# Mutating an antibody Fv against a Tetragenococcus PTS EIIA protein

The target was a PTS EIIA type-2 domain-containing protein from Tetragenococcus.

Target sequence: MKHDQLFNIYKEQNFSSKEEILTFLSKESCKYTGISNIEFKNEILKREEQGSIEIAPGVLLPHFESSSFIKSKIFILPIKPEIKEWNEEIQNVHLVIAILLKTDEDSSIKQKITQFTRKLADDDYLDRLMNAETKNNN

Starting Fv, with heavy (H:) and light (L:) chains each numbered sequentially: VH: EVQLVQSGAEVKKPGSSVKVSCKASGGTFSDYIFSWVRQAPGQGLEWMGVIRVHYGITNYAQKFQGRVTITADESTSTAYMELSSLRSEDTAVYYCARLFKSTYFIAYWGQGTLVTVSS VL: NFMLTQPHSVSESPGKTVTISCTRSSGSSIDNIYQWYQQRPGSAPTTVIYENTKRASGVPDRFSGSIDSSSNSASLTISGLKTEDEADYYCQSIDLLLRIVVFGGGTKLTVL

All structures and binding effects described here were predicted by computation, and none was measured.

## H:Ile57 to Val and L:Tyr34 to Phe

H:Ile57 in CDR-H2 lay against target Glu54, Ile55 and Ala56, whereas L:Tyr34 in CDR-L1 had no stable target contact. Predicted affinity rose, and this mutant replaced the starting design as the incumbent, the best design so far. H:Val57 kept target Ile55 and Ala56 but left Glu54, and L:Phe34 made no lasting contact. These contacts did not explain the gain, and neither mutation was tested alone.

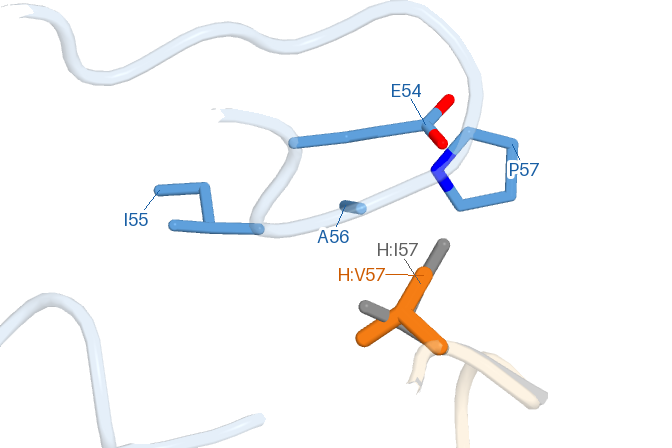
H:Ile57 to Val, with the old side chain gray, the new one orange, and target Glu54, Ile55, Ala56 and Pro57 blue. Here and below, any dashes link polar atoms that lie close in one sampled model; some don't hold up in repeat predictions, and the text doesn't count them.

## H:Asp31 to Tyr

H:Asp31 in CDR-H1 sat near another negative charge, target Asp123. With tyrosine there, predicted affinity was essentially unchanged, and the incumbent stayed. The ring only grazed Asp123, and the repulsion it removed had probably cost little.

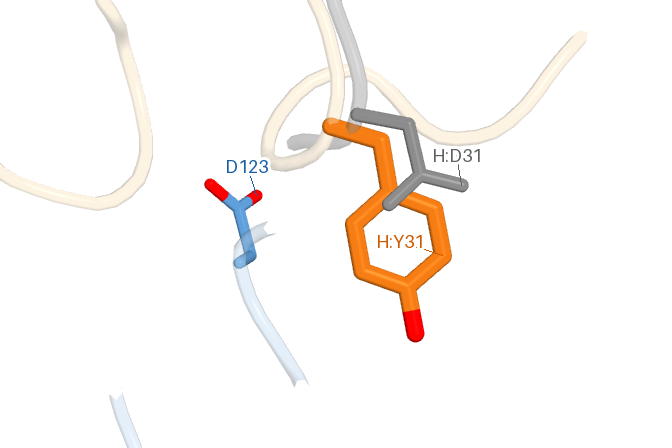
H:Asp31 to Tyr beside target Asp123.

## H:His54 to Arg and H:Ser102 to Gly

H:His54 in CDR-H2 rested on target Asp123 and hydrogen-bonded to Asp127, while H:Ser102 in CDR-H3 touched target Arg118. The mutant came out level in the prediction and was not kept. H:Arg54 formed salt bridges with both aspartates, and H:Gly102 only brushed the target. H:Lys101 lost its own bridge to target Asp123, so gains and losses may have canceled.

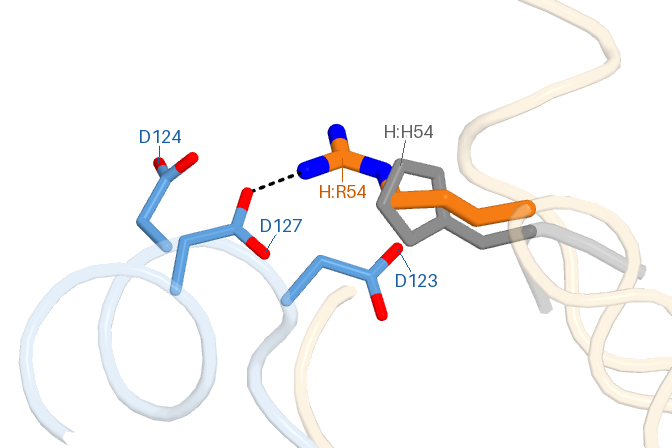
H:His54 to Arg near target Asp123, Asp124 and Asp127.

## L:Leu98 to Ile and L:Arg99 to Gly

In CDR-L3, L:Leu98 contacted target Arg47, Gln50 and His63. L:Arg99, although near the like charge of target Arg47, lay on target Ile55 and hydrogen-bonded to the Ser52 backbone. Predicted affinity fell. L:Ile98 no longer reached target Gln50, and L:Gly99 held no steady contact. Either loss could have mattered, as could the flexibility that glycine adds to a loop.

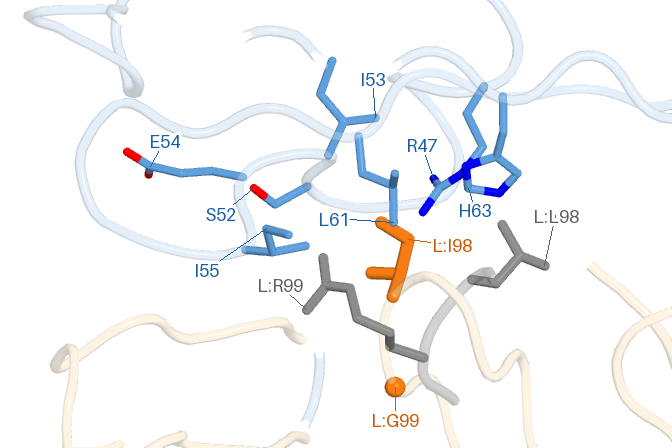
L:Leu98 to Ile and L:Arg99 to Gly, with target residues including Arg47, Ser52, Ile55 and His63.

## H:Arg52 to Tyr

H:Arg52 in CDR-H2 formed a salt bridge with target Asp123, pressed against Ala121 and hydrogen-bonded to the backbone of Leu120 and Ala121. The mutation was computed to be about neutral, leaving the incumbent in place. H:Tyr52 had no stable target contact, and L:Arg99 lost its bond to target Ser52. The contacts did not explain this tolerance, although polar interactions often yield little once the cost of shedding water is paid.

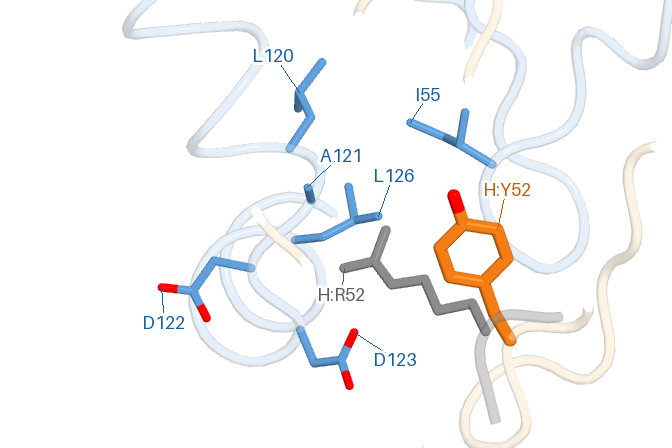
H:Arg52 to Tyr, with target residues including Leu120, Ala121 and Asp123.

## H:Tyr55 to Ile

H:Tyr55 in CDR-H2 nestled among target Ala56, Pro57, Leu126, Asp127 and Met130, hydrogen-bonding to Asp127 and to the backbone of Asp123 and Asp127. Predicted affinity decreased sharply, and the mutant could not be placed reliably on the target. This site probably needed both a ring to fill its largely nonpolar space and a hydroxyl to meet its polar groups. Isoleucine offered neither.

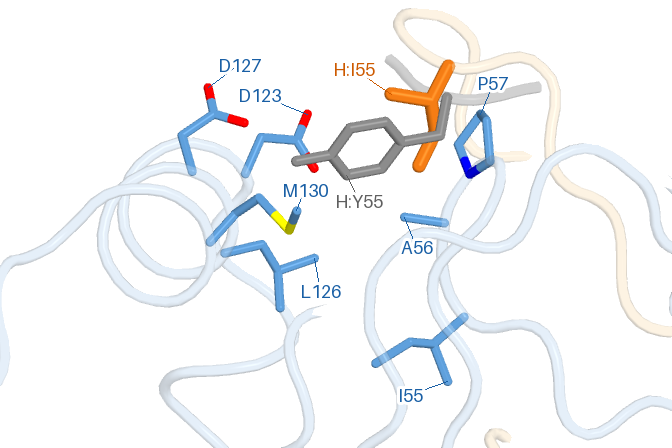
H:Tyr55 to Ile amid target residues including Ala56, Pro57, Leu126, Asp127 and Met130.

## H:Asn59 to Ser and L:Arg99 to Leu

H:Asn59 in CDR-H2 and L:Arg99 both hydrogen-bonded to the backbone of target Ser52, and the arginine also covered target Ile55. This mutant came out behind in the prediction. Neither new residue engaged the target steadily, and L:Leu98 lost target Gln50. Serine was probably too short to reach the backbone, and a leucine side chain cannot form hydrogen bonds.

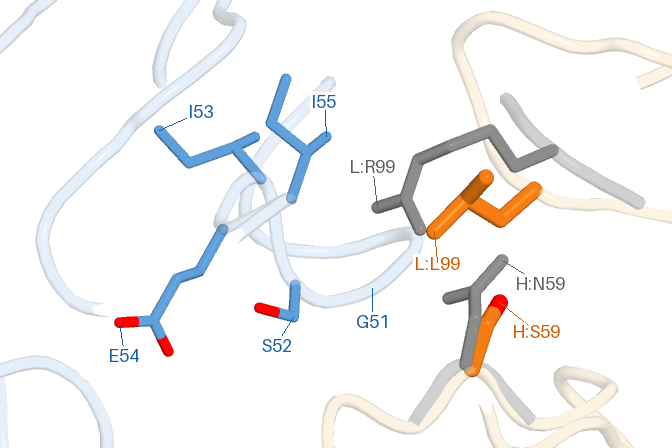
H:Asn59 to Ser and L:Arg99 to Leu along the target loop from Gly51 to Ile55.

## H:Arg52 to Tyr and L:Arg99 to Ser

These arginines bonded to separate stretches of target backbone, H:Arg52 at Leu120 and Ala121, and L:Arg99 at Ser52. Replacing both was computed to be strongly unfavorable, and no trustworthy model of the complex emerged. Because H:Tyr52 alone had been tolerated, the result implicated L:Ser99, either by itself or because each arginine could compensate for losing the other.

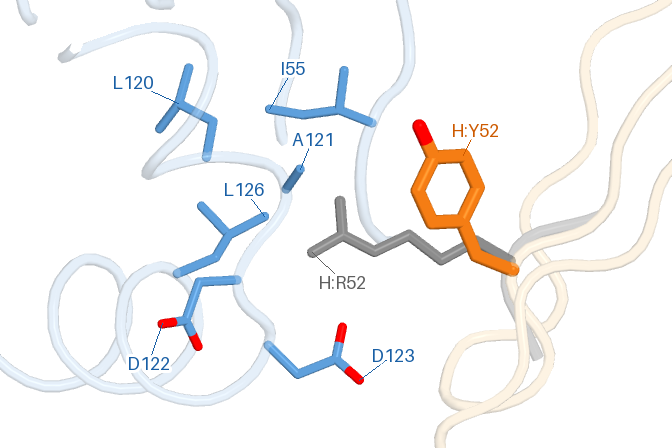
H:Arg52 to Tyr, laid onto the incumbent's pose, near target Leu120, Ala121 and Asp123.

## L:Leu98 to Trp

L:Leu98 lay across target Arg47, Gln50 and His63. Tryptophan left predicted affinity about where it was and was not adopted. It touched the same residues, suggesting that this surface had room for a larger side chain but little more to offer it.

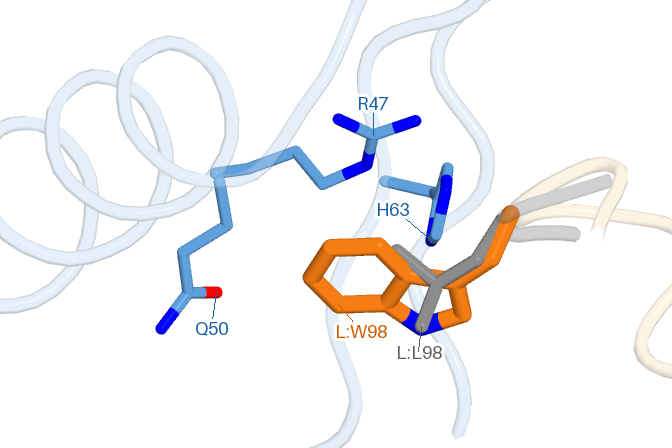
L:Leu98 to Trp with target Arg47, Gln50 and His63.

## H:Ile33 to Met

H:Ile33 in CDR-H1 had no persistent contact with the target. Predicted affinity increased with methionine, and the mutant became the incumbent. H:Met33 made no steady contact either, but L:Leu97 gained a backbone hydrogen bond with target Arg47. The benefit may have been indirect, with a flexible, unbranched side chain letting the loops settle differently.

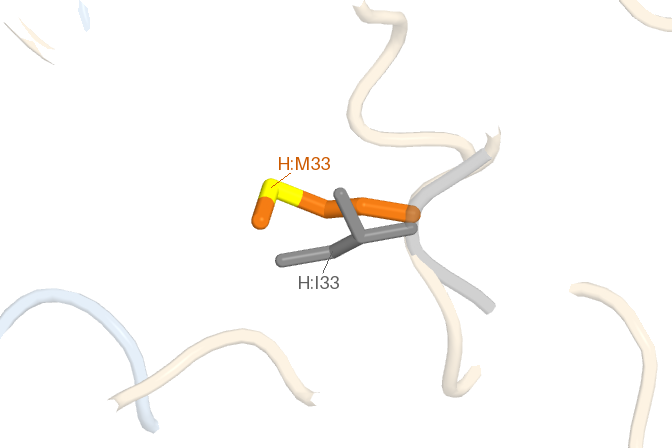
H:Ile33 to Met, with no target residue near enough to be drawn.

## H:Arg52 to Ser and L:Leu98 to Ile

H:Arg52 engaged target Leu120, Ala121 and Asp123, and L:Leu98 met target Arg47, Gln50 and His63. Against the new incumbent, predicted affinity fell. H:Ser52 had no stable partner, and L:Ile98 retained only target Gln50. Both mutants containing L:Ile98 had lost packing there, hinting that branching near the backbone fitted poorly, although that mutation was never isolated.

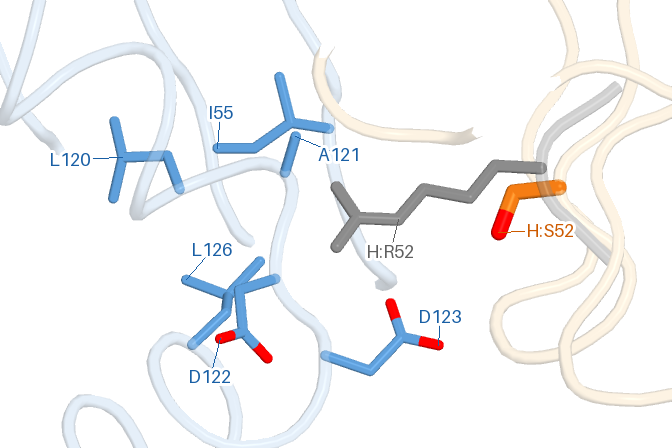
H:Arg52 to Ser, with target residues including Leu120, Ala121 and Asp123.

## H:Lys101 to Arg and L:Ile30 to Val

H:Lys101 in CDR-H3 touched target Ala121 and formed a salt bridge with Asp123. L:Ile30 in CDR-L1 sat against target Leu101 and Ile113 and made a backbone hydrogen bond with Thr114. The pair of mutations was computed to be unfavorable. H:Arg101 merely skimmed target Ala121, and L:Val30 kept only target Ile113. Conservative as both changes were, their losses apparently outweighed a new salt bridge between L:Glu51 and target Arg118.

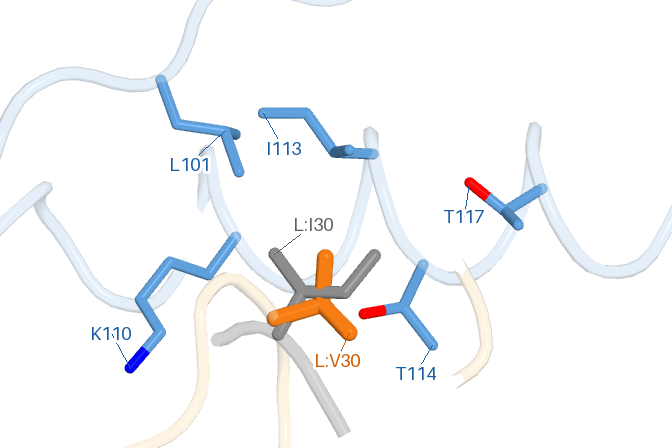
L:Ile30 to Val with target Leu101, Lys110, Ile113, Thr114 and Thr117.

## H:Arg52 to Phe and L:Ile30 to Leu

H:Arg52 supplied polar bonds to target Leu120, Ala121 and Asp123, while L:Ile30 contacted target Leu101, Ile113 and Thr114. The prediction put this mutant behind. H:Phe52 made no lasting contact, and L:Leu30 kept the nonpolar packing but lost the bond to target Thr114. H:Tyr55 also stopped packing against target Asp127 and Met130, so a disturbance of that sensitive site may have contributed.

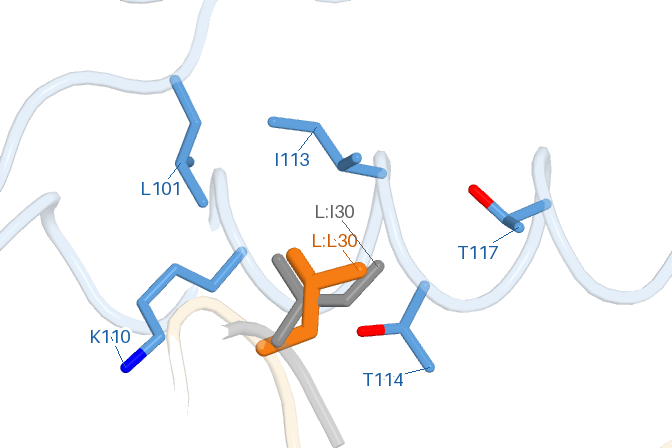
L:Ile30 to Leu with target Leu101, Lys110, Ile113, Thr114 and Thr117.

## H:Val57 to Leu and L:Ser29 to Arg

H:Val57 rested on target Ile55 and Ala56, and L:Ser29 in CDR-L1 on target Leu101. Predicted affinity decreased. H:Leu57 additionally reached target Glu54, and L:Arg29 traded its packing for a salt bridge with target Asp104. Elsewhere, H:Tyr55, H:Gln62 and L:Leu97 lost hydrogen bonds with target Asp123, Glu49 and Arg47, respectively. The larger side chains may have gained local contacts at the expense of the overall fit.

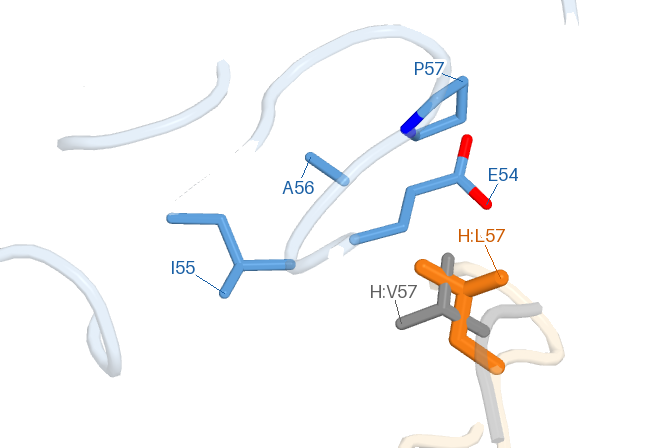
H:Val57 to Leu beside target Glu54, Ile55, Ala56 and Pro57.

## L:Leu98 to Arg

L:Leu98 still lay against target Arg47, Gln50 and His63. Predicted affinity hardly moved with arginine, and the incumbent was retained. L:Arg98 stayed on target His63 and hydrogen-bonded to Gln50, a gain perhaps offset by bringing positive charge close to target Arg47.

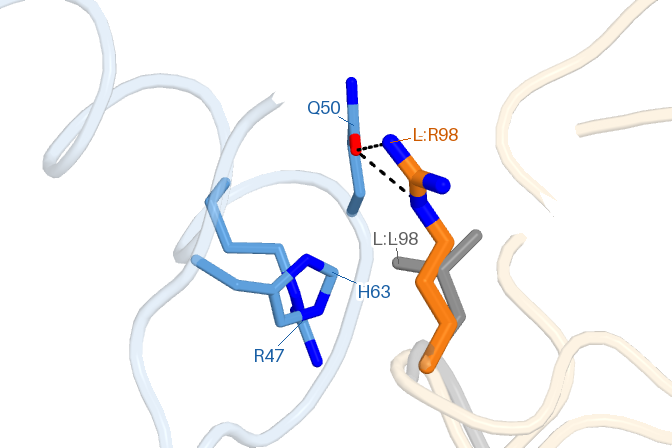
L:Leu98 to Arg with target Arg47, Gln50 and His63.

## H:Ser102 to Gly

H:Ser102 touched target Arg118 and shared a backbone hydrogen bond with it. The glycine mutant came out ahead in the prediction and became the incumbent. H:Gly102 only grazed target Arg118, Ala121 and Asp122, but H:Met33 and H:Tyr104 now packed against target Ala121, and L:Asp31 gained a backbone hydrogen bond with target Thr114.

Removing the side chain may have let neighboring residues approach the target helix. The earlier, neutral mutant with this glycine had also carried H:Arg54 and lacked H:Met33, and either difference could have masked the benefit.

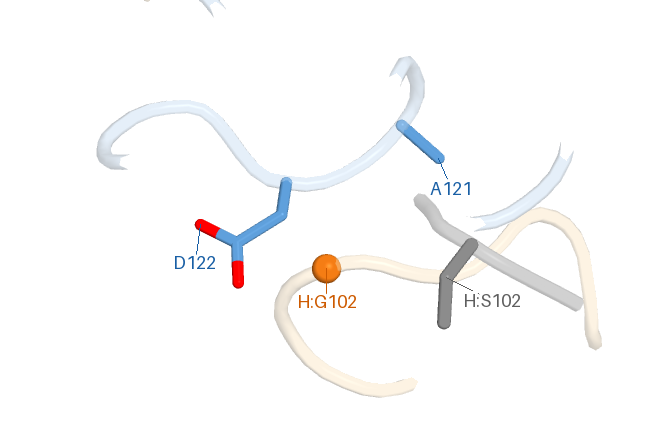
H:Ser102 to Gly near target Ala121 and Asp122, with the old binder laid onto the new pose.

## H:Met33 to Val and H:Thr103 to Arg

H:Met33 now rested on target Ala121, which H:Thr103 in CDR-H3 only just reached. Predicted affinity fell, so the incumbent stood. Neither new residue held a steady contact, L:Asp31 lost target Thr114, and L:Glu51 lost its salt bridge to target Arg118. Valine may have been too short, or arginine too bulky, to preserve the fit.

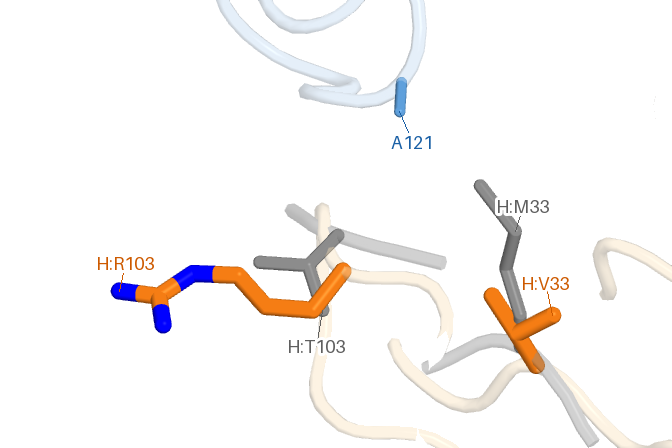
H:Met33 to Val and H:Thr103 to Arg near target Ala121.

## The final design

The best design combined H:Ile33 to Met, H:Ile57 to Val, H:Ser102 to Gly and L:Tyr34 to Phe. It came out far ahead of the start in the prediction, with a confidently modelled interface.

Final sequence: VH: EVQLVQSGAEVKKPGSSVKVSCKASGGTFSDYMFSWVRQAPGQGLEWMGVIRVHYGVTNYAQKFQGRVTITADESTSTAYMELSSLRSEDTAVYYCARLFKGTYFIAYWGQGTLVTVSS VL: NFMLTQPHSVSESPGKTVTISCTRSSGSSIDNIFQWYQQRPGSAPTTVIYENTKRASGVPDRFSGSIDSSSNSASLTISGLKTEDEADYYCQSIDLLLRIVVFGGGTKLTVL

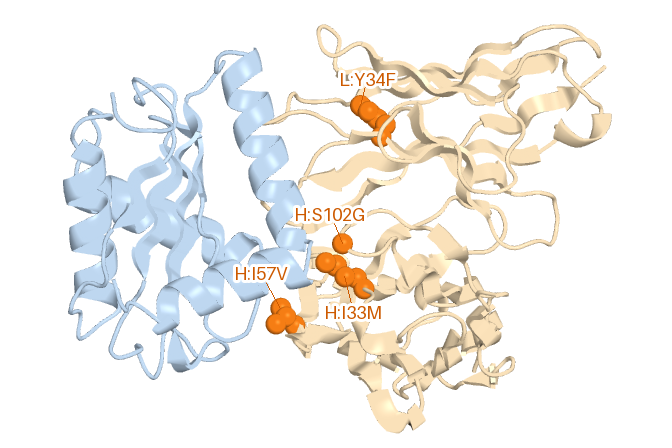
The whole final complex, with the target pale blue, the binder pale orange and the side chains that differ from the start as orange spheres.

## What this target wants from a binder

The predictions most clearly favored keeping H:Tyr55, with its ring among target Ala56, Pro57, Leu126 and Met130 and its hydrogen bonding to Asp127. They also favored a long hydrogen-bond donor, L:Arg99, at the target Ser52 backbone. Every mutant lacking it lost predicted affinity, although each carried a second mutation.

Nonpolar light-chain residues carried much of the remaining modelled interface: L:Ile30 on target Ile113 and Thr114, L:Leu96 on target Thr117 and Arg118, and L:Leu97 and L:Leu98 around target His63. Tryptophan or arginine could replace L:Leu98 without gain. H:Arg52 and H:His54 met target Asp123 and Asp127, while L:Glu51 paired with target Arg118. H:Arg52 tolerated tyrosine alone, but every double mutant replacing it was computed to be unfavorable.

Around these contacts, the predictions favored flexible H:Met33 and minimal H:Gly102 near target Ala121, and compact H:Val57 together with L:Phe34. They argued against an aliphatic replacement for H:Tyr55 and against combinations that removed backbone hydrogen bonds or trimmed light-chain packing. Added salt bridges did not raise predicted affinity when other contacts were lost along the way.